# Nanobody mutants at the YbaA interface

Target, the uncharacterized protein YbaA from Escherichia coli O157:H7: MKYVDGFVVAVPADKKDAYREMAAKAAPLFKEFGALRIVECWASDVPDGKVTDFRMAVKAEENEEVVFSWIEYPSKEVRDAANQKMMSDPRMKEFGESMPFDGKRMIYGGFESIIDE

Starting nanobody (VHH): EVQLVESGGGLVQPGGSLRLSCAASGFTNIFYTLSWVRQAPGKGLEWVATISSFGNKKYYVDSVKGRFTISRDNAKKSLYLQMNSLRAEDTAVYYCARSLAGNVPDEDDLDFDHRGQGTLVTVSS

Folding the sequences together gives this model.
């Protein structure tokens, strides 16, 4: 069963291209360390909720859109090892400096697949 | 299990220097900030400095700017605080603390999900 890191991020709408460029440069690094698949999704039809929604989850501001992303790994063990390698890789510091969004409002976590069809 | 262990505290004269270290273990997520906080005798907890997950952003309380430098070495899983030009008011127990990457503590926000046991720094003649 695959292991998944999931992310939700609020990105200024006028920084969509900058976000895509950063993500495109980062994806090969994740693959290098064992990721099977990286998907980055820009909001297209994200409804407003009364109790909660994607925008509320990250406190998206009026000028921001939500990005929904995930990284698939073959196992938690591979994902944990990849994280250790990436934490010490100097290329990750460069991506941190070029992030076109407020990292304080990013949410993320690791998930075990319970259905994978 | 997340563990944070501070070291490097001691007795130093005013104007002196110390370097604090924090050994971090059990971290499997890559997006976490690390902070130094301190508690002077009989006082509340005070935020001192925060460093981002990859070390590219550093934040300091005004009273230590220009004197203290926070750094981290992710390969060694270590956090550091270089303290120069120490003053009597810097006397405190110093704690290493972790926040999730989306939470950057400051003077008004001391929410941490993990904190170490602390190391005592005494600045006295």
């Amino acid at each position: 069963m695959k292991y998944v890191d999931g992310f939700v991020v609020a990105v200024p709408a006028d920084k969509k291209d900058a976000y895509r460029e950063m993500a495109a440069k980062a994806a090969p690094l994740f693959k290098e360390f064992g990721a099977l698949r990286i998907v980055e999704c820009w909001a297209s039809d994200v409804p407003d909720g009364k109790v909660t929604d994607f925008r509320m989850a990250v406190k998206a501001e009026e000028n921001e859109e939500v990005v929904f992303s995930w990284i698939e790994y073959p196992s938690k063990e591979v994902r944990d090892a990849a994280n250790q390698k990436m934490m010490s890789d100097p290329r990750m510091k460069e991506f941190g400096e070029s992030m076109p969004f407020d990292g304080k409002r990013m949410i993320y976590g690791g998930f075990e697949s319970i259905i994978d069809e | 299990e997340v563990q944070l262990v501070e070291s490097g505290g001691g007795l130093v004269q005013p104007g002196g220097s110390l370097r604090l270290s924090c050994a971090a273990s059990g971290f499997t997520n890559i997006f976490y900030t690390l902070s130094w906080v301190r508690q002077a005798p009989g006082k509340g907890l005070e935020w001192v400095a925060t460093i981002s997950s990859f070390g590219n952003k550093k934040y300091y309380v005004d009273s230590v700017k220009g004197r203290f430098t926070i750094s981290r070495d992710n390969a060694k899983k270590s956090l550091y605080l270089q303290m120069n030009s120490l003053r009597a008011e810097d006397t405190a127990v110093y704690y290493c603390a972790r926040s999730l990457a989306g939470n950057v503590p400051d003077e008004d926000d001391l929410d941490f999900d993990h904190r170490g046991q602390g190391t005592l720094v005494t600045v006295s003649s």

## The site

The site on YbaA spans a largely helical stretch from Arg79 to Glu97, the segment from Met99 to Met106, and nearby Phe7, Phe30 and Tyr108. It is rich in methionines and aromatic rings, interspersed with charged residues. The starting binder meets it mainly through CDR1, with further contacts from CDR2, CDR3 and framework Asn74.

Every structure and binding outcome here is predicted from a model of the interface, and none is measured. Each mutant is compared with the parent sequence, meaning the best design up to that point. Numbering runs sequentially along each chain and follows no antibody scheme.

## CDR1 and its neighbouring loops

N29Q with I30L is expected to weaken binding. In the parent, binder Asn29 hydrogen-bonds to target Arg79 and rests against Tyr108, while binder Ile30 lies on target Asn83 and Met87. The mutant cannot be placed reliably on the target, and the loss cannot be assigned to either mutation from this pair alone.

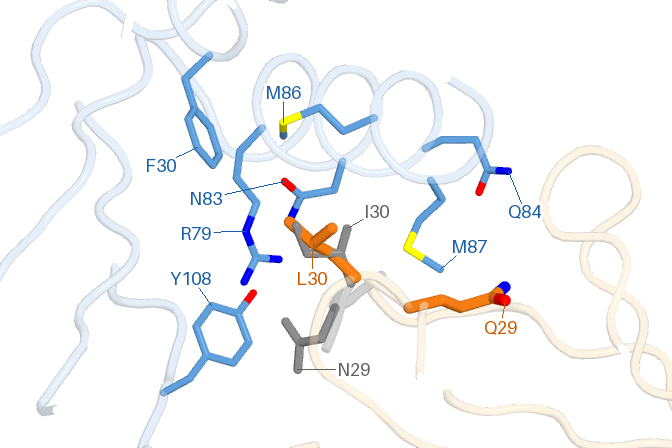
N29Q and I30L, with old side chains in gray, new ones in orange, and target residues including Arg79, Met87 and Tyr108 in blue. Each close-up shows one of several predicted models, with close polar atoms joined by dashes; the text counts only contacts that most of the models share.

Bearing G102D and N103W in CDR3, the binder is predicted to bind with about unchanged strength. Its new tryptophan lies against target Lys104, which the asparagine only grazes, and its new aspartate makes little contact. Binder Asp109 gains a salt bridge to that lysine, but binder Thr28 and Asn56 each lose a hydrogen bond. The changes may cancel, and neither mutation is kept.

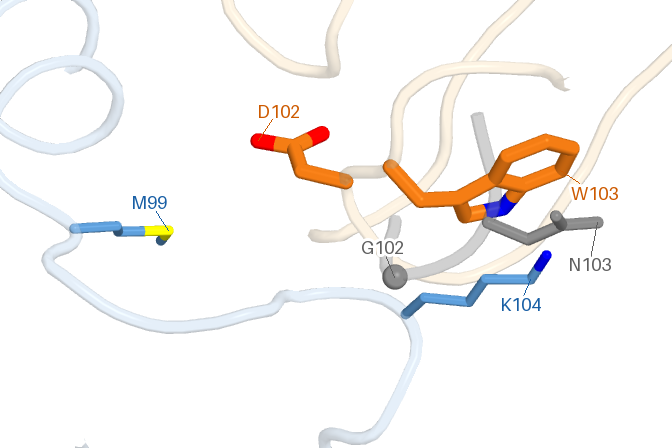
G102D and N103W near target Met99 and Lys104, with the old binder overlaid on the new pose.

The prediction is that N29E weakens binding. A glutamate might seem a natural partner for target Arg79, to which the parent's asparagine hydrogen-bonds, but the model finds no dependable arrangement. Its extra length or its charge may fit poorly beside target Tyr108.

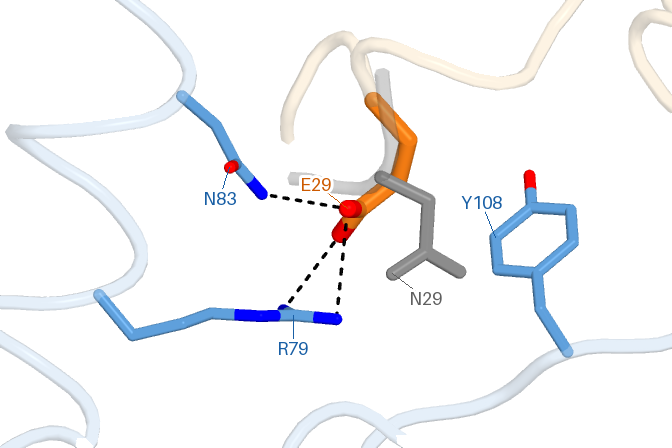
N29E with target Arg79, Asn83 and Tyr108.

For I30V with F54V, predicted binding moves downward. Binder Ile30 and Phe54 both touch target Met87 in the parent, and the CDR2 phenylalanine also reaches Met92. Valines offer these methionines less hydrophobic surface, a plausible cause, although the mutant's placement is uncertain and the two effects cannot be separated.

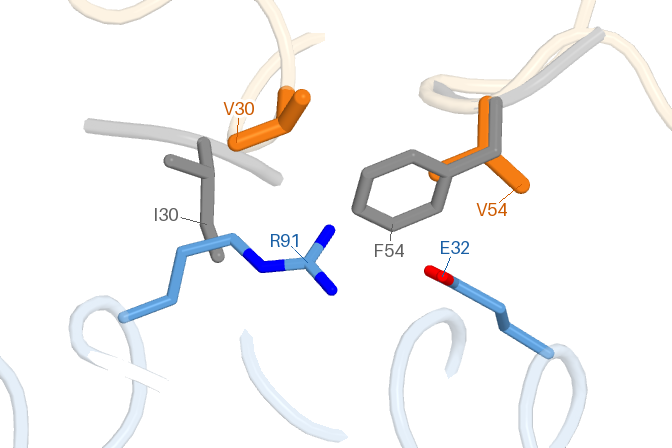
I30V and F54V with target Glu32 and Arg91, the old binder overlaid on the new pose.

I30H in the binder is expected to lower affinity. No trustworthy complex emerges, but a polar imidazole is probably a poorer neighbour for target Met87 than the aliphatic isoleucine.

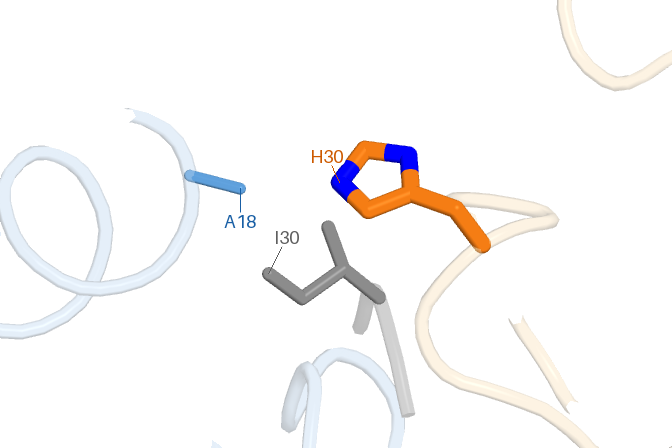
I30H with target Ala18, the old binder overlaid on the new pose.

For the T28R mutant, computed binding strength shrinks. Binder Thr28 sits against target Asp80 while its backbone hydrogen-bonds to Arg79 and Asn83. Arginine could in principle pair with the aspartate, but it also brings bulk and positive charge near Arg79. The mutant's geometry is too uncertain to confirm that explanation.

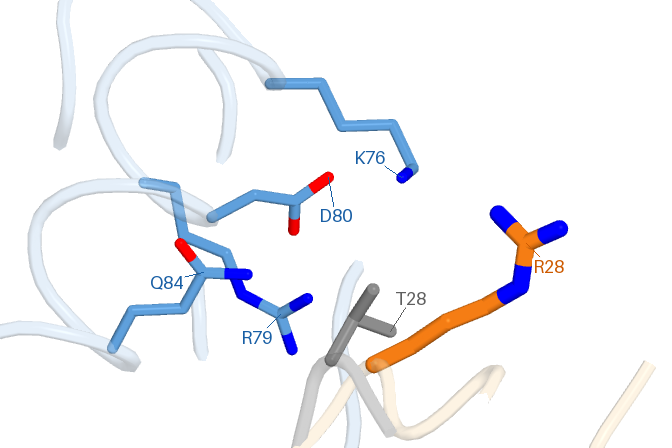
T28R with target Lys76, Arg79, Asp80 and Gln84.

I30L alone is expected to leave binding about as it is. Leucine keeps the contacts with target Asn83 and Met87, reaches target Phe30 and Met86, and makes a backbone hydrogen bond to Tyr108. Binder Thr28, Asn29 and Phe54 each give up a contact, which may offset the gain. The parent stays unchanged, and the result points to N29Q as the likelier liability in the earlier pair.

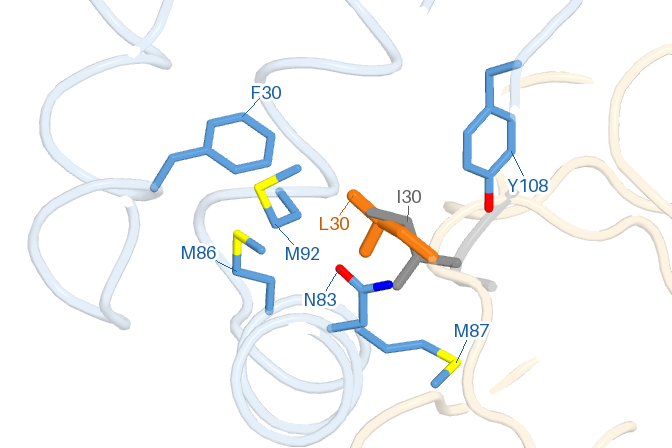
I30L among target Phe30, Asn83, Met86, Met87 and Tyr108.

Bearing F31W, the binder is modelled to bind with much the same strength. Tryptophan preserves the phenylalanine's contacts with target Phe7, Met106 and Tyr108 and adds Phe95, while binder Thr28 loses its backbone bond to target Arg79. This patch seems to accept a larger ring without rewarding it, so Phe31 stays in the binder.

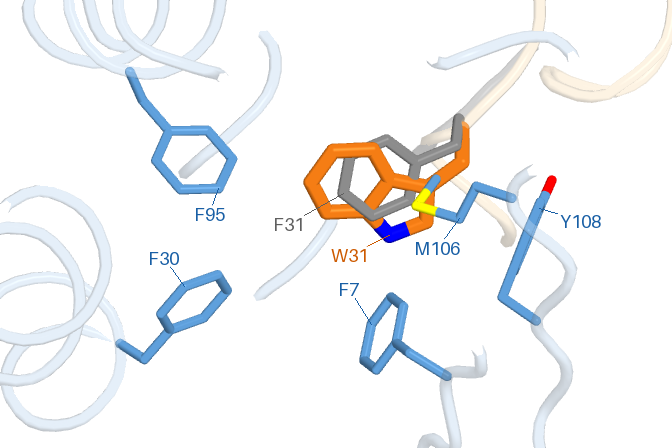
F31W among target Phe7, Phe95, Met106 and Tyr108.

The expectation is that I30S weakens binding. Small, polar serine probably cannot replace isoleucine's packing against target Asn83 and Met87, though the model offers no reliable structure to check. The starting design remains the parent sequence.

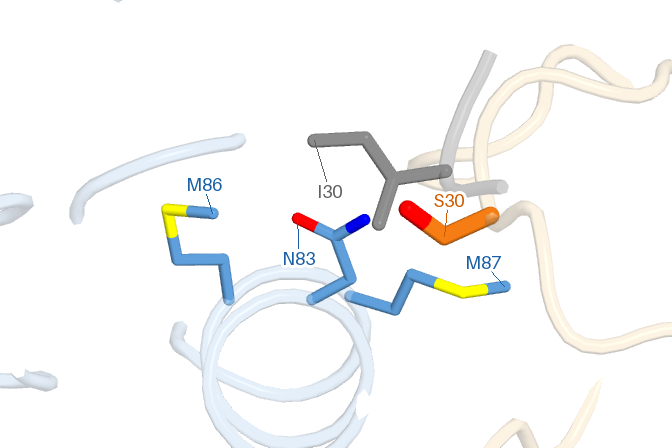
I30S with target Asn83, Met86 and Met87.

## Around target Gly103, Lys104 and Met87

With T33Y, predicted binding moves upward. Binder Thr33 has no consistent contact with the target, whereas tyrosine lies against target Lys104 and hydrogen-bonds to its backbone. Binder Tyr59 also comes to rest on that lysine. The longer side chain appears to close a gap, and a lysine's aliphatic stem is a good surface for aromatic rings. T33Y is carried forward.

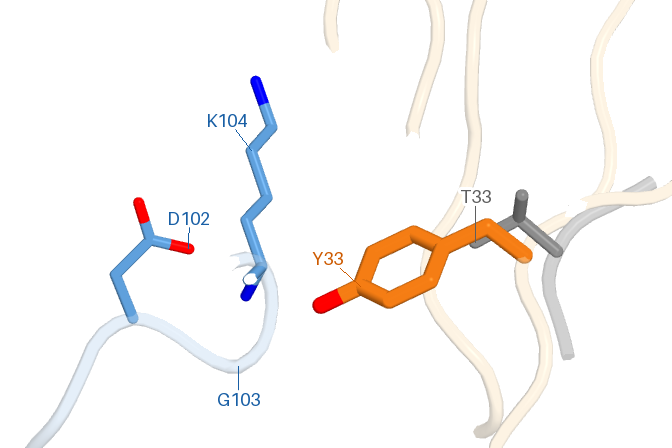
T33Y with target Asp102, Gly103 and Lys104.

I30L and K57E together are expected to raise affinity greatly. Binder Leu30 again extends to target Phe30 and Met86 and bonds through its backbone to Tyr108. In CDR2, Lys57 has no steady partner, but Glu57 hydrogen-bonds to the backbone of target Gly103, despite the like charge of target Asp102 nearby. Better packing and the new bond may both contribute, and both mutations join the parent sequence.

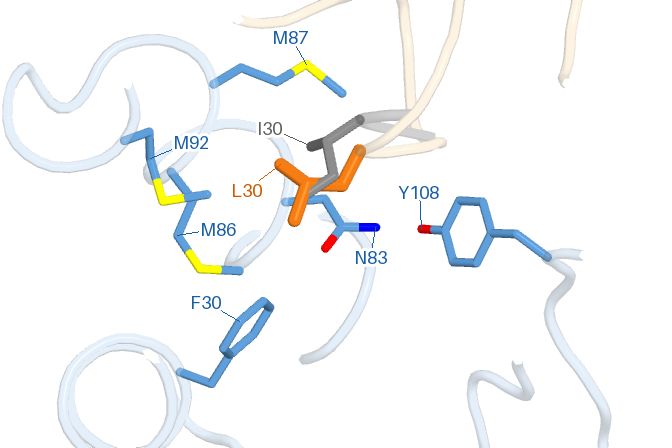
I30L among target Phe30, Met86, Met87, Met92 and Tyr108.

For the L30Q mutant, modelled binding strength shrinks sharply. Glutamine is close to leucine in size but would put an amide among target Phe30, Met86 and Met87. No convincing pose results, and the cost of burying a polar group is a likely reason.

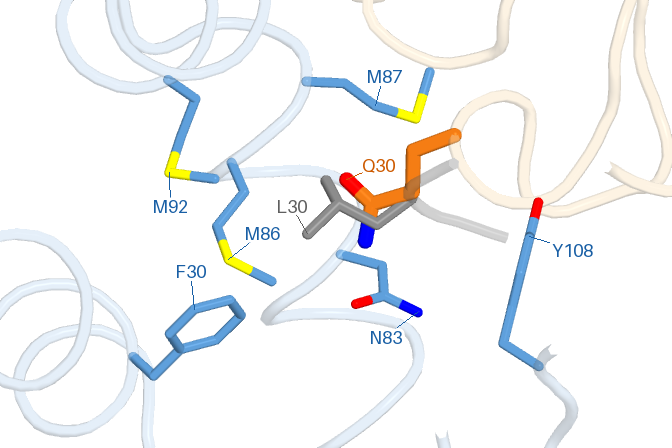
L30Q among target Phe30, Asn83, Met86 and Met87.

N29Q with D109N is expected to weaken binding severely. Binder residue 29 moves from target Tyr108 to Met87, and neighbouring Thr28 loses its hold on target Arg79 and Asp80. Binder residue 109 has no stable target contact in either form. A displaced CDR1 is therefore the likelier cause, though the pair does not isolate it.

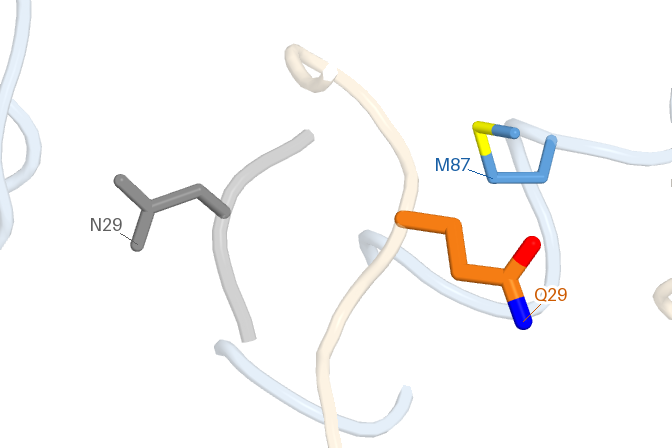
N29Q near target Met87, with the old binder overlaid on the new pose.

Bearing N29A and E57N, the binder is predicted to bind far less strongly. Alanine trims the side chain that rests on target Tyr108, and asparagine may be too short to reach the backbone of target Gly103 as glutamate does. Without a dependable model of the complex, either or both could be responsible.

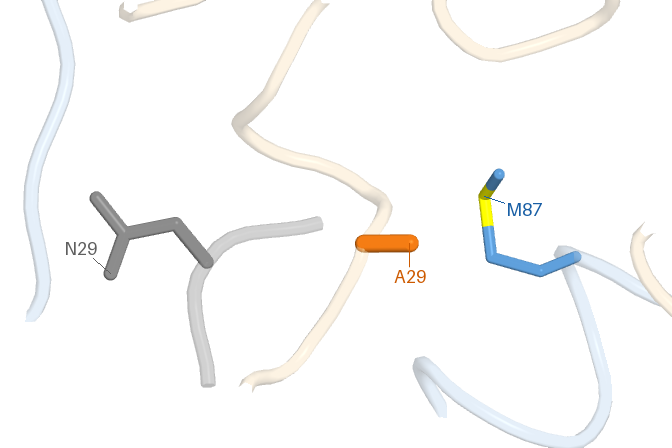
N29A near target Met87, with the old binder overlaid on the new pose.

The prediction for L30I, a reversion, is weaker binding. Isoleucine touches the same target residues as leucine here but lacks its backbone bond to Tyr108, which binder Phe31 makes instead. Binder Tyr32 also loses contact with target Met87. The two isomers are about level in the starting design, so leucine's advantage seems to depend on a background carrying T33Y and K57E. Leucine stays.

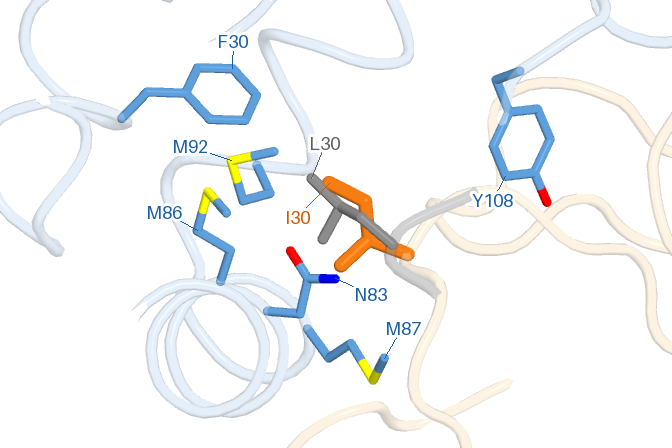
L30I among target Phe30, Met86, Met87 and Tyr108.

## CDR3, CDR2 and the target's methionines

For L30F with A101D, predicted binding moves steeply downward. The phenylalanine retains leucine's packing partners and adds target Met92, but loses the backbone bond to Tyr108. Binder Ala101 only brushes target Gly103, Lys104 and Met106, whereas Asp101 lies against Tyr108. Binder Tyr33 also loses a bond to the backbone of target Gly103. Crowding by the ring, a charge against a nonpolar surface, or both could explain the drop.

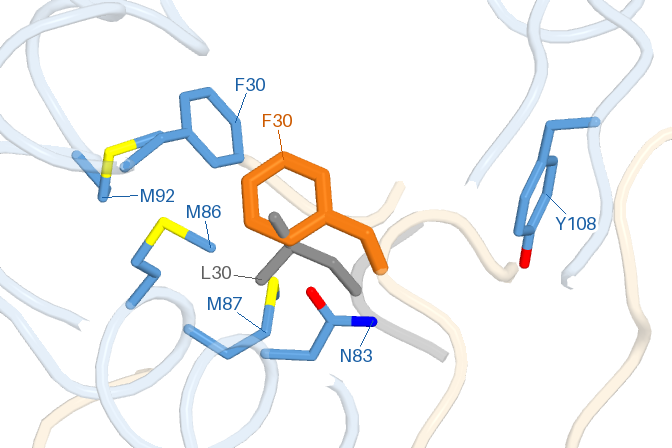
L30F among target Phe30, Met86, Met87, Met92 and Tyr108.

A101P and D109N in the binder are expected to raise affinity slightly. Proline turns alanine's glancing contact with target Met106 into packing and may stiffen CDR3, while binder Tyr59 gains a hydrogen bond to target Lys104. Binder residue 109 still has no steady partner, so proline is the more plausible contributor, though it is not tested alone. Both mutations are carried forward.

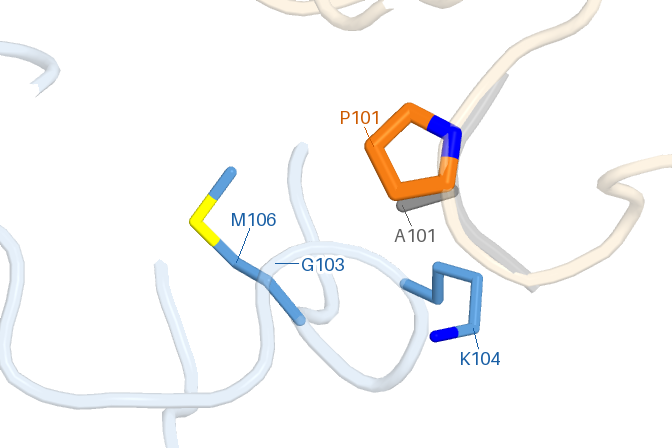
A101P with target Gly103, Lys104 and Met106.

For the mutant with F54L and E57Q, computed binding strength shrinks. Binder Leu54 keeps target Met92 but trades Met87 for Phe95 and Gly96. Binder Gln57 removes the like charge near target Asp102, yet loses the bond to the Gly103 backbone, and binder Tyr59 loses its bond to target Lys104. These losses may outweigh any relief from repulsion, and neither mutation is kept.

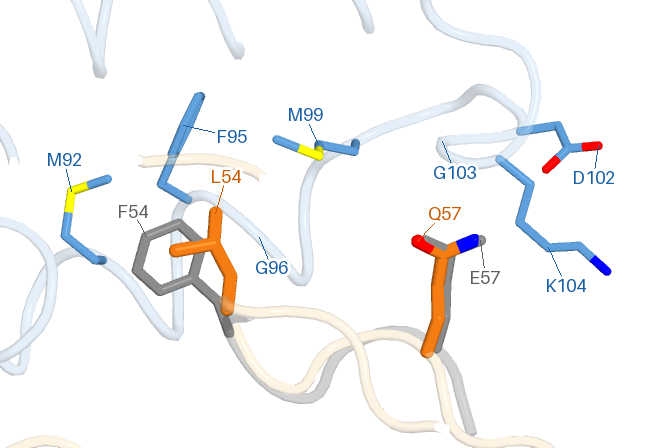
F54L and E57Q with target Met92, Phe95, Gly96, Asp102, Gly103 and Lys104.

## The whole interface

The best design carries I30L, T33Y, K57E, A101P and D109N. Its interface is modelled with confidence, and it is predicted to bind far better than the starting nanobody.

Its sequence: EVQLVESGGGLVQPGGSLRLSCAASGFTNLFYYLSWVRQAPGKGLEWVATISSFGNEKYYVDSVKGRFTISRDNAKKSLYLQMNSLRAEDTAVYYCARSLPGNVPDEDNLDFDHRGQGTLVTVSS

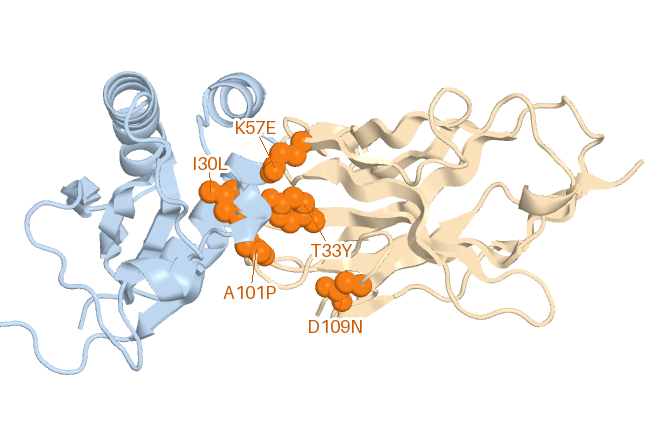
The final complex, with the target in pale blue, the binder in pale orange, and side chains that differ from the start as orange spheres.

The predictions favor a binder whose CDR1 covers the target's methionines and aromatic rings with hydrophobic side chains. Binder position 30 does best with leucine against target Phe30, Met86 and Met87, with isoleucine next. Position 31 accepts phenylalanine or tryptophan against target Phe7, Met106 and Tyr108. Binder Thr28 and Asn29 are best left alone, as is Phe54 over target Met87 and Met92, although its replacements come only in double mutants.

Around target Gly103 and Lys104, the models favor side chains long enough to hydrogen-bond to the backbone: tyrosine at binder position 33 and, on less direct evidence, glutamate at 57. Binder Tyr59 supports them, and proline at 101 may add a little against target Met106.

The predictions argue against polar residues at binder position 30, arginine at 28 and glutamate at 29. With less certainty, because they appear only in pairs, they also disfavor valine or phenylalanine at 30, glutamine or alanine at 29, smaller side chains at 54, amides at 57 and aspartate at 101.